The target is an HPF/RaiA family ribosome-associated protein from Bacteroidota, and the binder is a 121-residue nanobody.

Target sequence: MKIQFNTDNNIKGSEKFREPLITMLSEELSRFSDKISRLEVFLTDETGKKNGQMDKRCVLEARIAGRQPVAVKSKADTIHKAVDVAVDKLKNSLTTKLDRRKNHVKKSES

Starting nanobody: QWQLVESGGGLVQAGGSLRLSCTASGRDDEDDINGWYRQTAGNEREWVAFIYSDGGKMYADSVKGRFTISRDNAKNTVYLQMNSLKPEDTAVYYCARIELSSRSGDIQYYWGQGTPVTVSS

Predicted starting complex, target first:
């Protein structure tokens, strides 16, 4: 699985957090690694400058051979939190879209 | 639910400019993303630019400083201004809308038909 980072001009020091985030994303998405050919990571710092509250945005786009891409969006106070929230959303979306046996509905244990 | 129609592609010499337009039928959602992708023969679509509903913009490194994405909310139209074009920019350009549906929580991709751009050396 190839991971590509894309940042806007407002995100500074992206090289410092890139490697830890690649490691985390690879671990969190490991069960889908044979399905995802490419993961695009889009990080922005919103230009509104609301004292830094919830101003980091993450979009994850998972490209899957033979299927439409799957994408999610998150906002948070920090880049790491935004990515963390987004990866949880992506895992849920991938489970739904890649598990054609929808009989695994979450009727799960109480 | 969304129909996206691109226009503005064509043939241009290196160093020239083109403006692509993408008109959408439908209404805006605060969680949506409008964007441009491009594709060359034998390759996967490559992300070019995004504009978020709050006006935030992002560009791929290969086009940063040369391309500008913008939106006219009154016309529900997204533009890509492409300046200082290079032969490497030759591709079919697709506009896209990534809609985060609050109805089901699902993500929907909507694509235009594509508009070819050729940059001659």
């Amino acid at each position: 699985m190839k991971i590509q980072f894309n940042t806007d001009n407002n995100i500074k020091g992206s090289e410092k957090f890139r490697e830890p985030l690649i490691t985390m994303l690879s671990e969190e998405l490991s069960r889908f690694s044979d399905k995802i050919s490419r993961l695009e990571v889009f990080l922005t710092d919103e230009t509104g400058k609301k004292n830094g509250q919830m101003d980091k945005r993450c979009v994850l786009e998972a490209r899957i051979a033979g299927r439409q891409p799957v994408a999610v969006k998150s906002k948070a106070d920090t880049i790491h939190k935004a990515v963390d929230v987004a990866v949880d959303k992506l895992k849920n979306s991938l489970t739904t879209k890649l598990d054609r046996r929808k009989n695994h509905v979450k009727k799960s244990e109480s | 639910q969304w129909q996206l129609v691109e226009s503005g592609g064509g043939l241009v010499q290196a160093g020239g400019s083109l403006r692509l337009s993408c008109t959408a039928s439908g209404r805006d959602d605060e969680d949506d993303i409008n964007g441009w992708y491009r594709q060359t023969a034998g390759n996967e679509r490559e992300w070019v630019a995004f504009i978020y509903s709050d006006g935030g913009k992002m560009y791929a490194d290969s086009v940063k400083g040369r391309f500008t994405i913008s939106r006219d909310n009154a016309k529900n139209t997204v533009y890509l201004q492409m300046n200082s074009l290079k032969p490497e920019d030759t591709a079919v350009y697709y506009c896209a809308r990534i809609e985060l549906s609050s109805r089901s929580g699902d993500i929907q991709y909507y694509w235009g038909q594509g508009t070819p751009v050729t940059v001659s050396s």

The site lies mostly along the target's β-strands. Numbering each chain sequentially, binder Trp47, Phe50 and Met58 gather around target Phe42, while binder Tyr52 covers target Thr44, Arg57 and Val59. Binder Tyr37 and Tyr109 hydrogen-bond to target Glu61, and CDR3 lies over target Pro69, Ala71 and Lys73. All structures and outcomes here are computed, not measured in an assay.

## Step 1: CDR1 and CDR2

With Ile33Tyr, Tyr52Asp and Lys57His in the binder, the complex is predicted to form far less readily. Ile33 and Tyr52 both rest on target Val59, whereas Lys57 only grazes target Asp8. Enlarging one side chain and charging its neighbour may spoil that packing, but no reliable pose emerges to check.

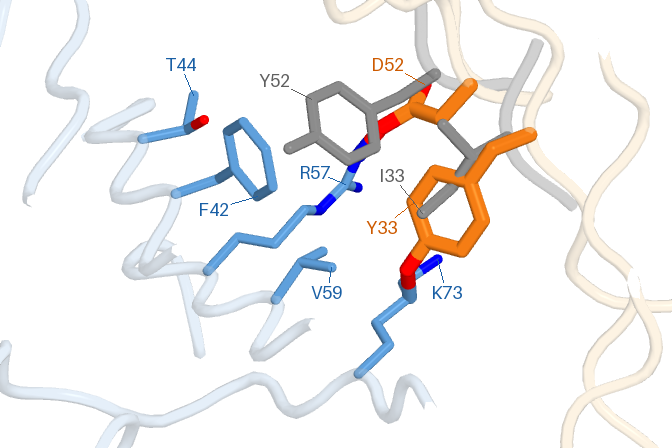
Tyr52Asp and Ile33Tyr near target Thr44, Arg57 and Val59, with old side chains gray, new ones orange and target residues blue. Each close-up shows one of several predicted models, with close polar atoms joined by dashes; the text goes by what most predictions agree on, which may be fewer bonds.

## Step 2: CDR2 and CDR3

Carrying Met58Val, Leu100Asp and Tyr109Val, the binder is predicted to bind far worse than the running best. Met58 spans target Asn6, Thr7 and Phe42 through Thr44, Leu100 meets target Lys73, and Tyr109 makes a hydrogen bond that a valine side chain cannot. The variant cannot be placed confidently, and the blame cannot be divided.

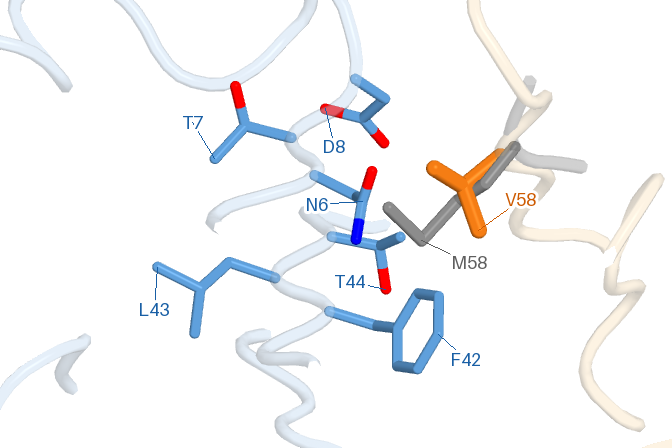
Met58Val beside target Asn6, Thr7, Phe42 and Thr44.

## Step 3: Arginine at 109

Introducing Asp32Glu, Ile98Phe and Tyr109Arg sharply lowers predicted binding. Of the three original residues, only Tyr109 is well engaged, lying against target Glu61, Pro69 and Ala71. Arginine could in principle pair with that glutamate, but no dependable complex results.

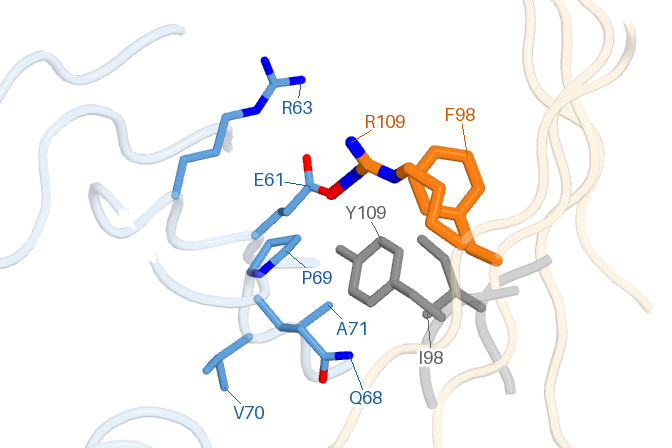
Tyr109Arg and Ile98Phe near target Glu61, Arg63 and Ala71.

## Step 4: Exchanging two tyrosines

The modelled interaction of the Tyr52Leu, Leu100Arg, Tyr109Val variant suffers badly. Two contacting rings disappear, and a positive charge replaces the leucine beside target Lys73. Either change could hurt, though the new geometry is too uncertain to say.

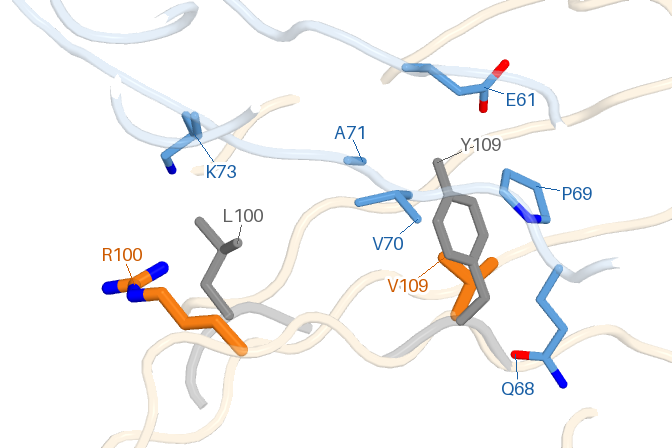
Leu100Arg and Tyr109Val laid onto the earlier pose, by target Glu61, Ala71 and Lys73.

## Step 5: Glutamine at 52

The binder takes Tyr52Gln, Lys57Arg and Leu100Asp, and its predicted affinity falls. Gln52 trades the ring's broad packing for a hydrogen bond to target Arg57, the binder's new arginine finds no lasting partner, and Asp100 still touches target Lys73. CDR3 gains hydrogen bonds to target Ser93 and Ala71, but binder Ile33 leaves target Val59. The polar gains apparently do not repay the lost packing.

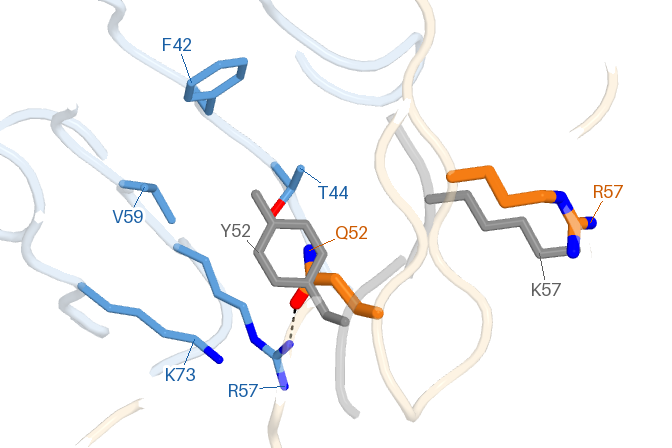
Tyr52Gln and Lys57Arg with target Thr44, Arg57 and Val59.

## Step 6: Leucine at 109

If the binder undergoes Tyr109Leu alone, the complex is expected to form far less readily. No convincing pose remains. Leucine is hydrophobic but offers neither a hydroxyl for target Glu61 nor a flat ring for Pro69, suggesting that this spot needs more than a greasy side chain.

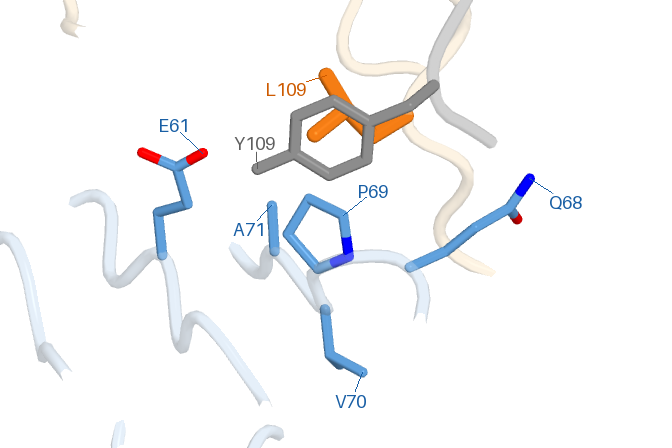
Tyr109Leu beside target Glu61, Pro69 and Ala71.

## Step 7: Positions 58, 106 and 109

With Met58Thr, Asp106Arg and Tyr109Leu, predicted binding is far worse than for the running best. Threonine shortens a well-packed methionine, while Asp106 has no stable contact to lose. The pose is again undefined, which Tyr109Leu alone suffices to cause.

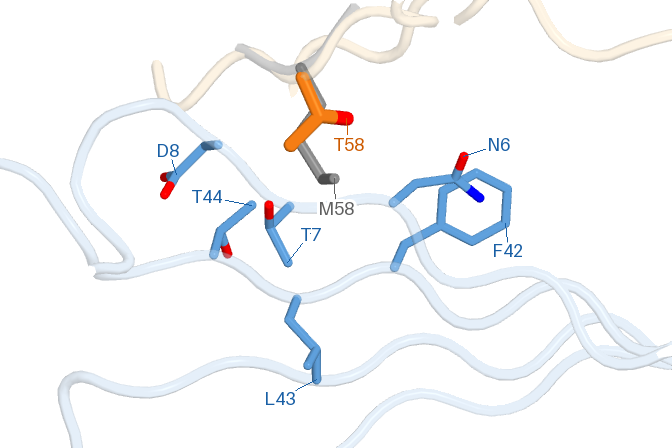
Met58Thr laid onto the earlier pose, near target Asn6, Phe42 and Thr44.

## Step 8: Valine at 98

Introducing Ile98Val lowers computed binding. Isoleucine just brushes target Ala71, and valine, a carbon smaller, makes no steady contact. So faint a contact hardly explains the result.

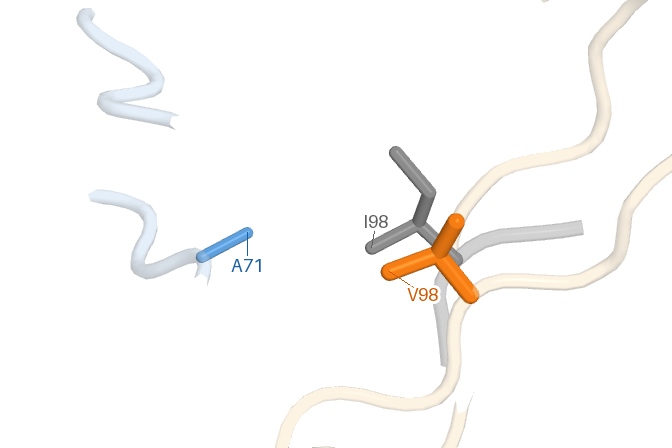
Ile98Val with target Ala71.

## Step 9: Phenylalanine at 52

The predicted interaction of the Tyr52Phe variant benefits, and it becomes the running best. The ring keeps target Arg57 and Val59 but releases Thr44. Elsewhere, binder Tyr109 gains target Val70, and binder Met58 loses target Leu43. The ring seems to be the useful part here, suiting the valine and the arginine's aliphatic stem.

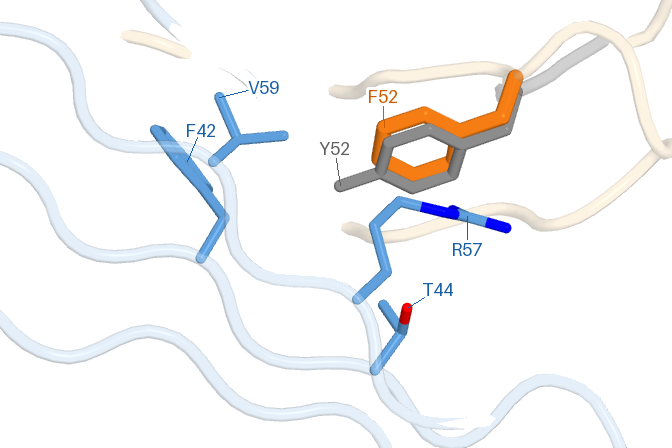
Tyr52Phe among target Thr44, Arg57 and Val59.

## Step 10: Along CDR3

Through Ile98Leu, Ser101Asp and Asp106Leu, predicted affinity rises, and all three are carried forward. Neither Leu98 nor Asp101 holds a target contact. Where Asp106 skimmed target Lys97, Leu106 rests on Ser93. Binder Ile107 gains a backbone hydrogen bond with target Ala71, and binder Glu44 a salt bridge with target Arg38.

Meanwhile, binder Phe52 regains target Thr44, both it and Ile33 leave target Val59, and binder Asp54 loses a salt bridge to target Lys75. Better seating of CDR3 may outweigh these losses, but no single substitution can be credited.

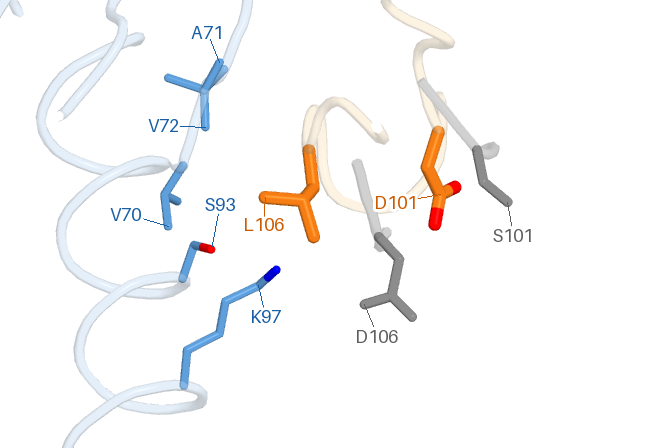
Asp106Leu and Ser101Asp with target Ala71, Ser93 and Lys97, the old binder laid onto the new pose.

## Step 11: Positions 31, 52 and 58

With Asp31Pro, Phe52Tyr and Met58Glu, the complex is predicted to form far less readily. Asp31 only skirts target Lys73, and restoring tyrosine undoes an earlier gain. Glutamate would put a charge where methionine lies against target Phe42, a plausible penalty, though there is no trustworthy pose to inspect.

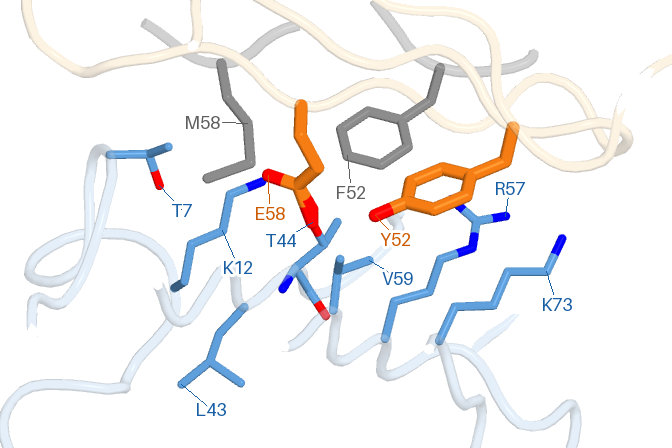
Met58Glu and Phe52Tyr near target Thr7, Thr44 and Arg57.

## Step 12: Rings at 54 and 106

Carrying Asp54Tyr, Leu106Phe and Tyr109Leu, the binder is expected to bind far worse than the running best. Tyr54 gives up the salt bridge to target Arg57, instead hydrogen-bonding to Thr44 and leaning on Glu46 and Arg57. Phe106 keeps target Ser93. Leu109 scarcely reaches target Glu61 and Pro69, and binder Ile107 loses its backbone bond. This fits the damage from Tyr109Leu alone, although the lost salt bridge may contribute.

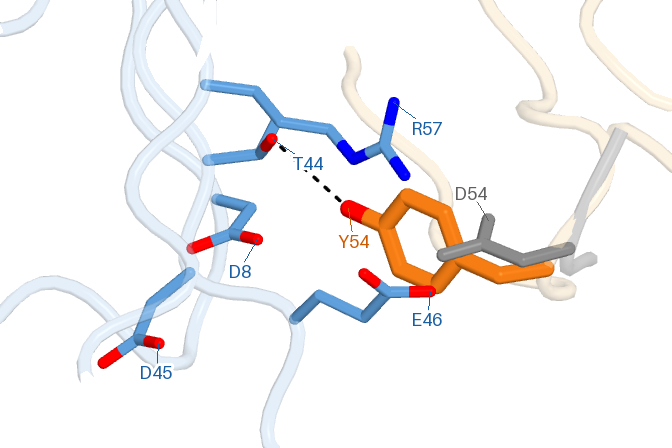
Asp54Tyr beside target Thr44, Glu46 and Arg57.

## Step 13: The end of CDR3

Introducing Ile107His, Gln108Ile and Tyr109Arg lowers predicted binding. His107 keeps the backbone bond to target Ala71 but loses Val72, and Ile108 merely grazes target Gln68. Binder Ile33 and Phe52 recover target Val59, with Phe52 leaving target Thr44. Arg109 forms a salt bridge with target Glu61 yet sits near target Arg63, so repulsion may offset the attraction.

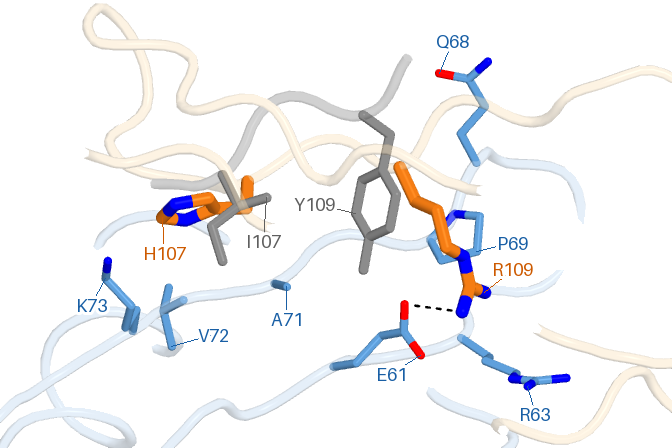
Ile107His and Tyr109Arg with target Glu61, Arg63, Ala71 and Val72.

## Step 14: Positions 58, 106 and 107

The modelled interaction of the Met58Val, Leu106Arg, Ile107Asp variant benefits, making it the running best. Val58 retains target Asn6, Thr7 and Thr44 but not Phe42, while Arg106 and Asp107 lose their predecessors' steady contacts. The gains appear nearby: binder Leu100 settles onto target Ala71 and Val72, and binder Gln108 hydrogen-bonds to the Ala71 backbone. CDR3 seems to find another grip on this strand, though the responsible substitution is not isolated.

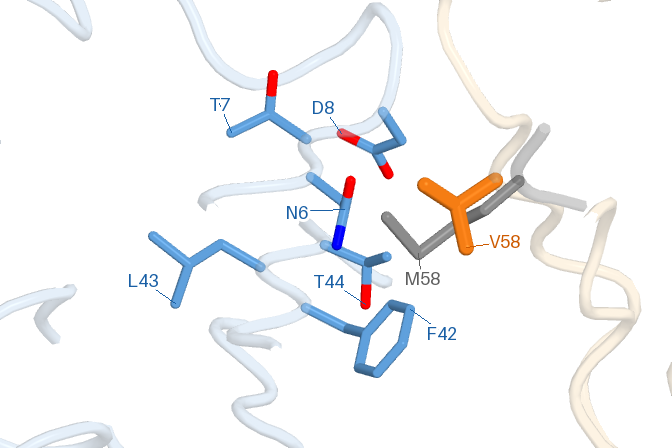
Met58Val with target Asn6, Thr7, Phe42 and Thr44.

## Step 15: Three aromatic positions

The binder takes Phe50Leu, Phe52Gln and Tyr109His, and its computed affinity falls steeply. The original rings cover target Phe42, the Thr44, Arg57 and Val59 patch, and the Glu61 region, respectively. Changing them together leaves no credible pose, probably because too much packing goes at once.

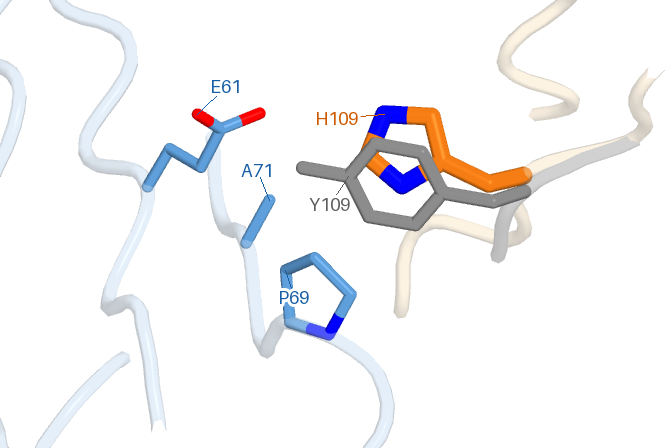
Tyr109His laid onto the earlier pose, beside target Glu61, Pro69 and Ala71.

## Step 16: Asparagine at 54

If the binder undergoes Asp54Asn, the complex is predicted to form far less readily. Aspartate pairs with target Arg57 despite the nearby Glu46, whereas asparagine holds no contact. The pose shifts, and binder Leu100 and Gln108 lose target Ala71. Since size barely changes, the charge probably helps hold the whole binder in register.

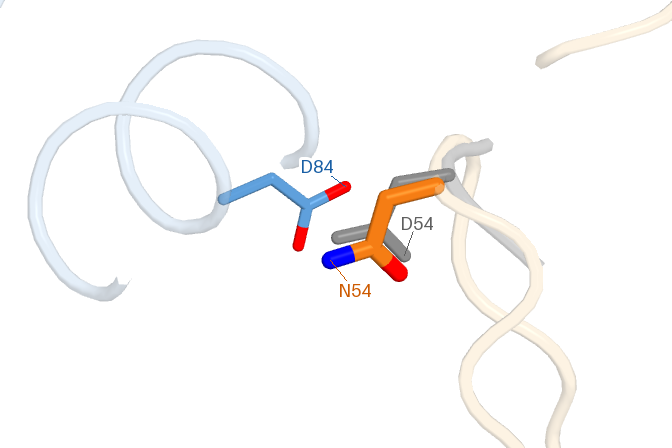
Asp54Asn with target Asp84, the old binder laid onto the new pose.

## Step 17: Threonine at 57

Carrying Lys57Thr, the binder is predicted to bind about like the running best, which stays unchanged. Both side chains only brush target Asp8, consistent with a peripheral position.

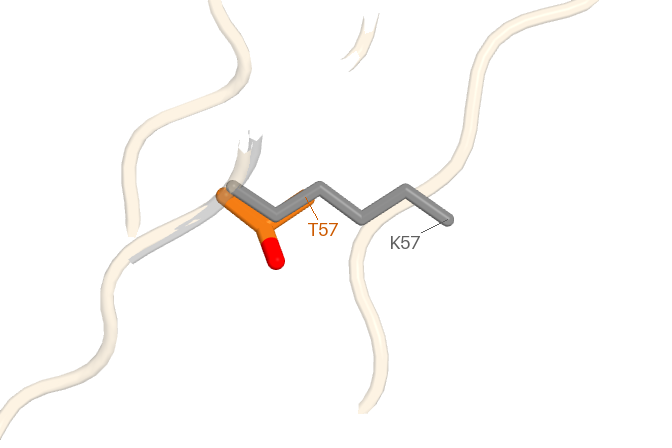
Lys57Thr, with no target residue close enough to draw.

## What the target wants

The best design comes from step 14 and is predicted to bind far better than the start, with a confidently modelled interface. Relative to the start, it carries Tyr52Phe, Met58Val, Ile98Leu, Ser101Asp, Asp106Arg and Ile107Asp.

Final nanobody: QWQLVESGGGLVQAGGSLRLSCTASGRDDEDDINGWYRQTAGNEREWVAFIFSDGGKVYADSVKGRFTISRDNAKNTVYLQMNSLKPEDTAVYYCARLELDSRSGRDQYYWGQGTPVTVSS

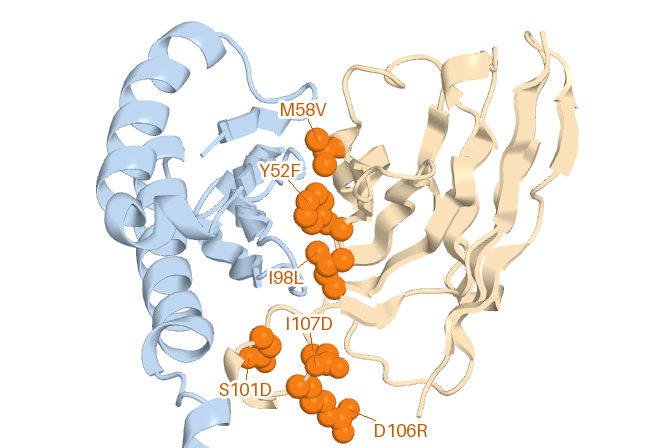
The final complex, with the target pale blue, the binder pale orange and side chains that differ from the start as orange spheres.

The predictions favor aromatic packing across the strands, located by a few polar anchors. The clearest preferences are binder Tyr109, bonding to target Glu61 while covering Pro69 and Ala71; phenylalanine at 52, over target Thr44, Arg57 and Val59; and a negatively charged Asp54, facing target Arg57.

Around these, the favored design has a nonpolar residue at 58, with Leu100 and Gln108 holding the target strand at Ala71 and binder Asp32 pairing with target Lys73. Binder Trp47 and Phe50 cover target Phe42, binder Tyr37 bonds to target Glu61, and binder Glu44 and Arg45 engage target Arg63, though none of these is tested alone.

The predictions argue against neutralizing Asp54, removing the ring at 52, trimming 98 to valine, or replacing Tyr109. Every variant lacking that tyrosine fares worse, even one that gains a salt bridge in its place.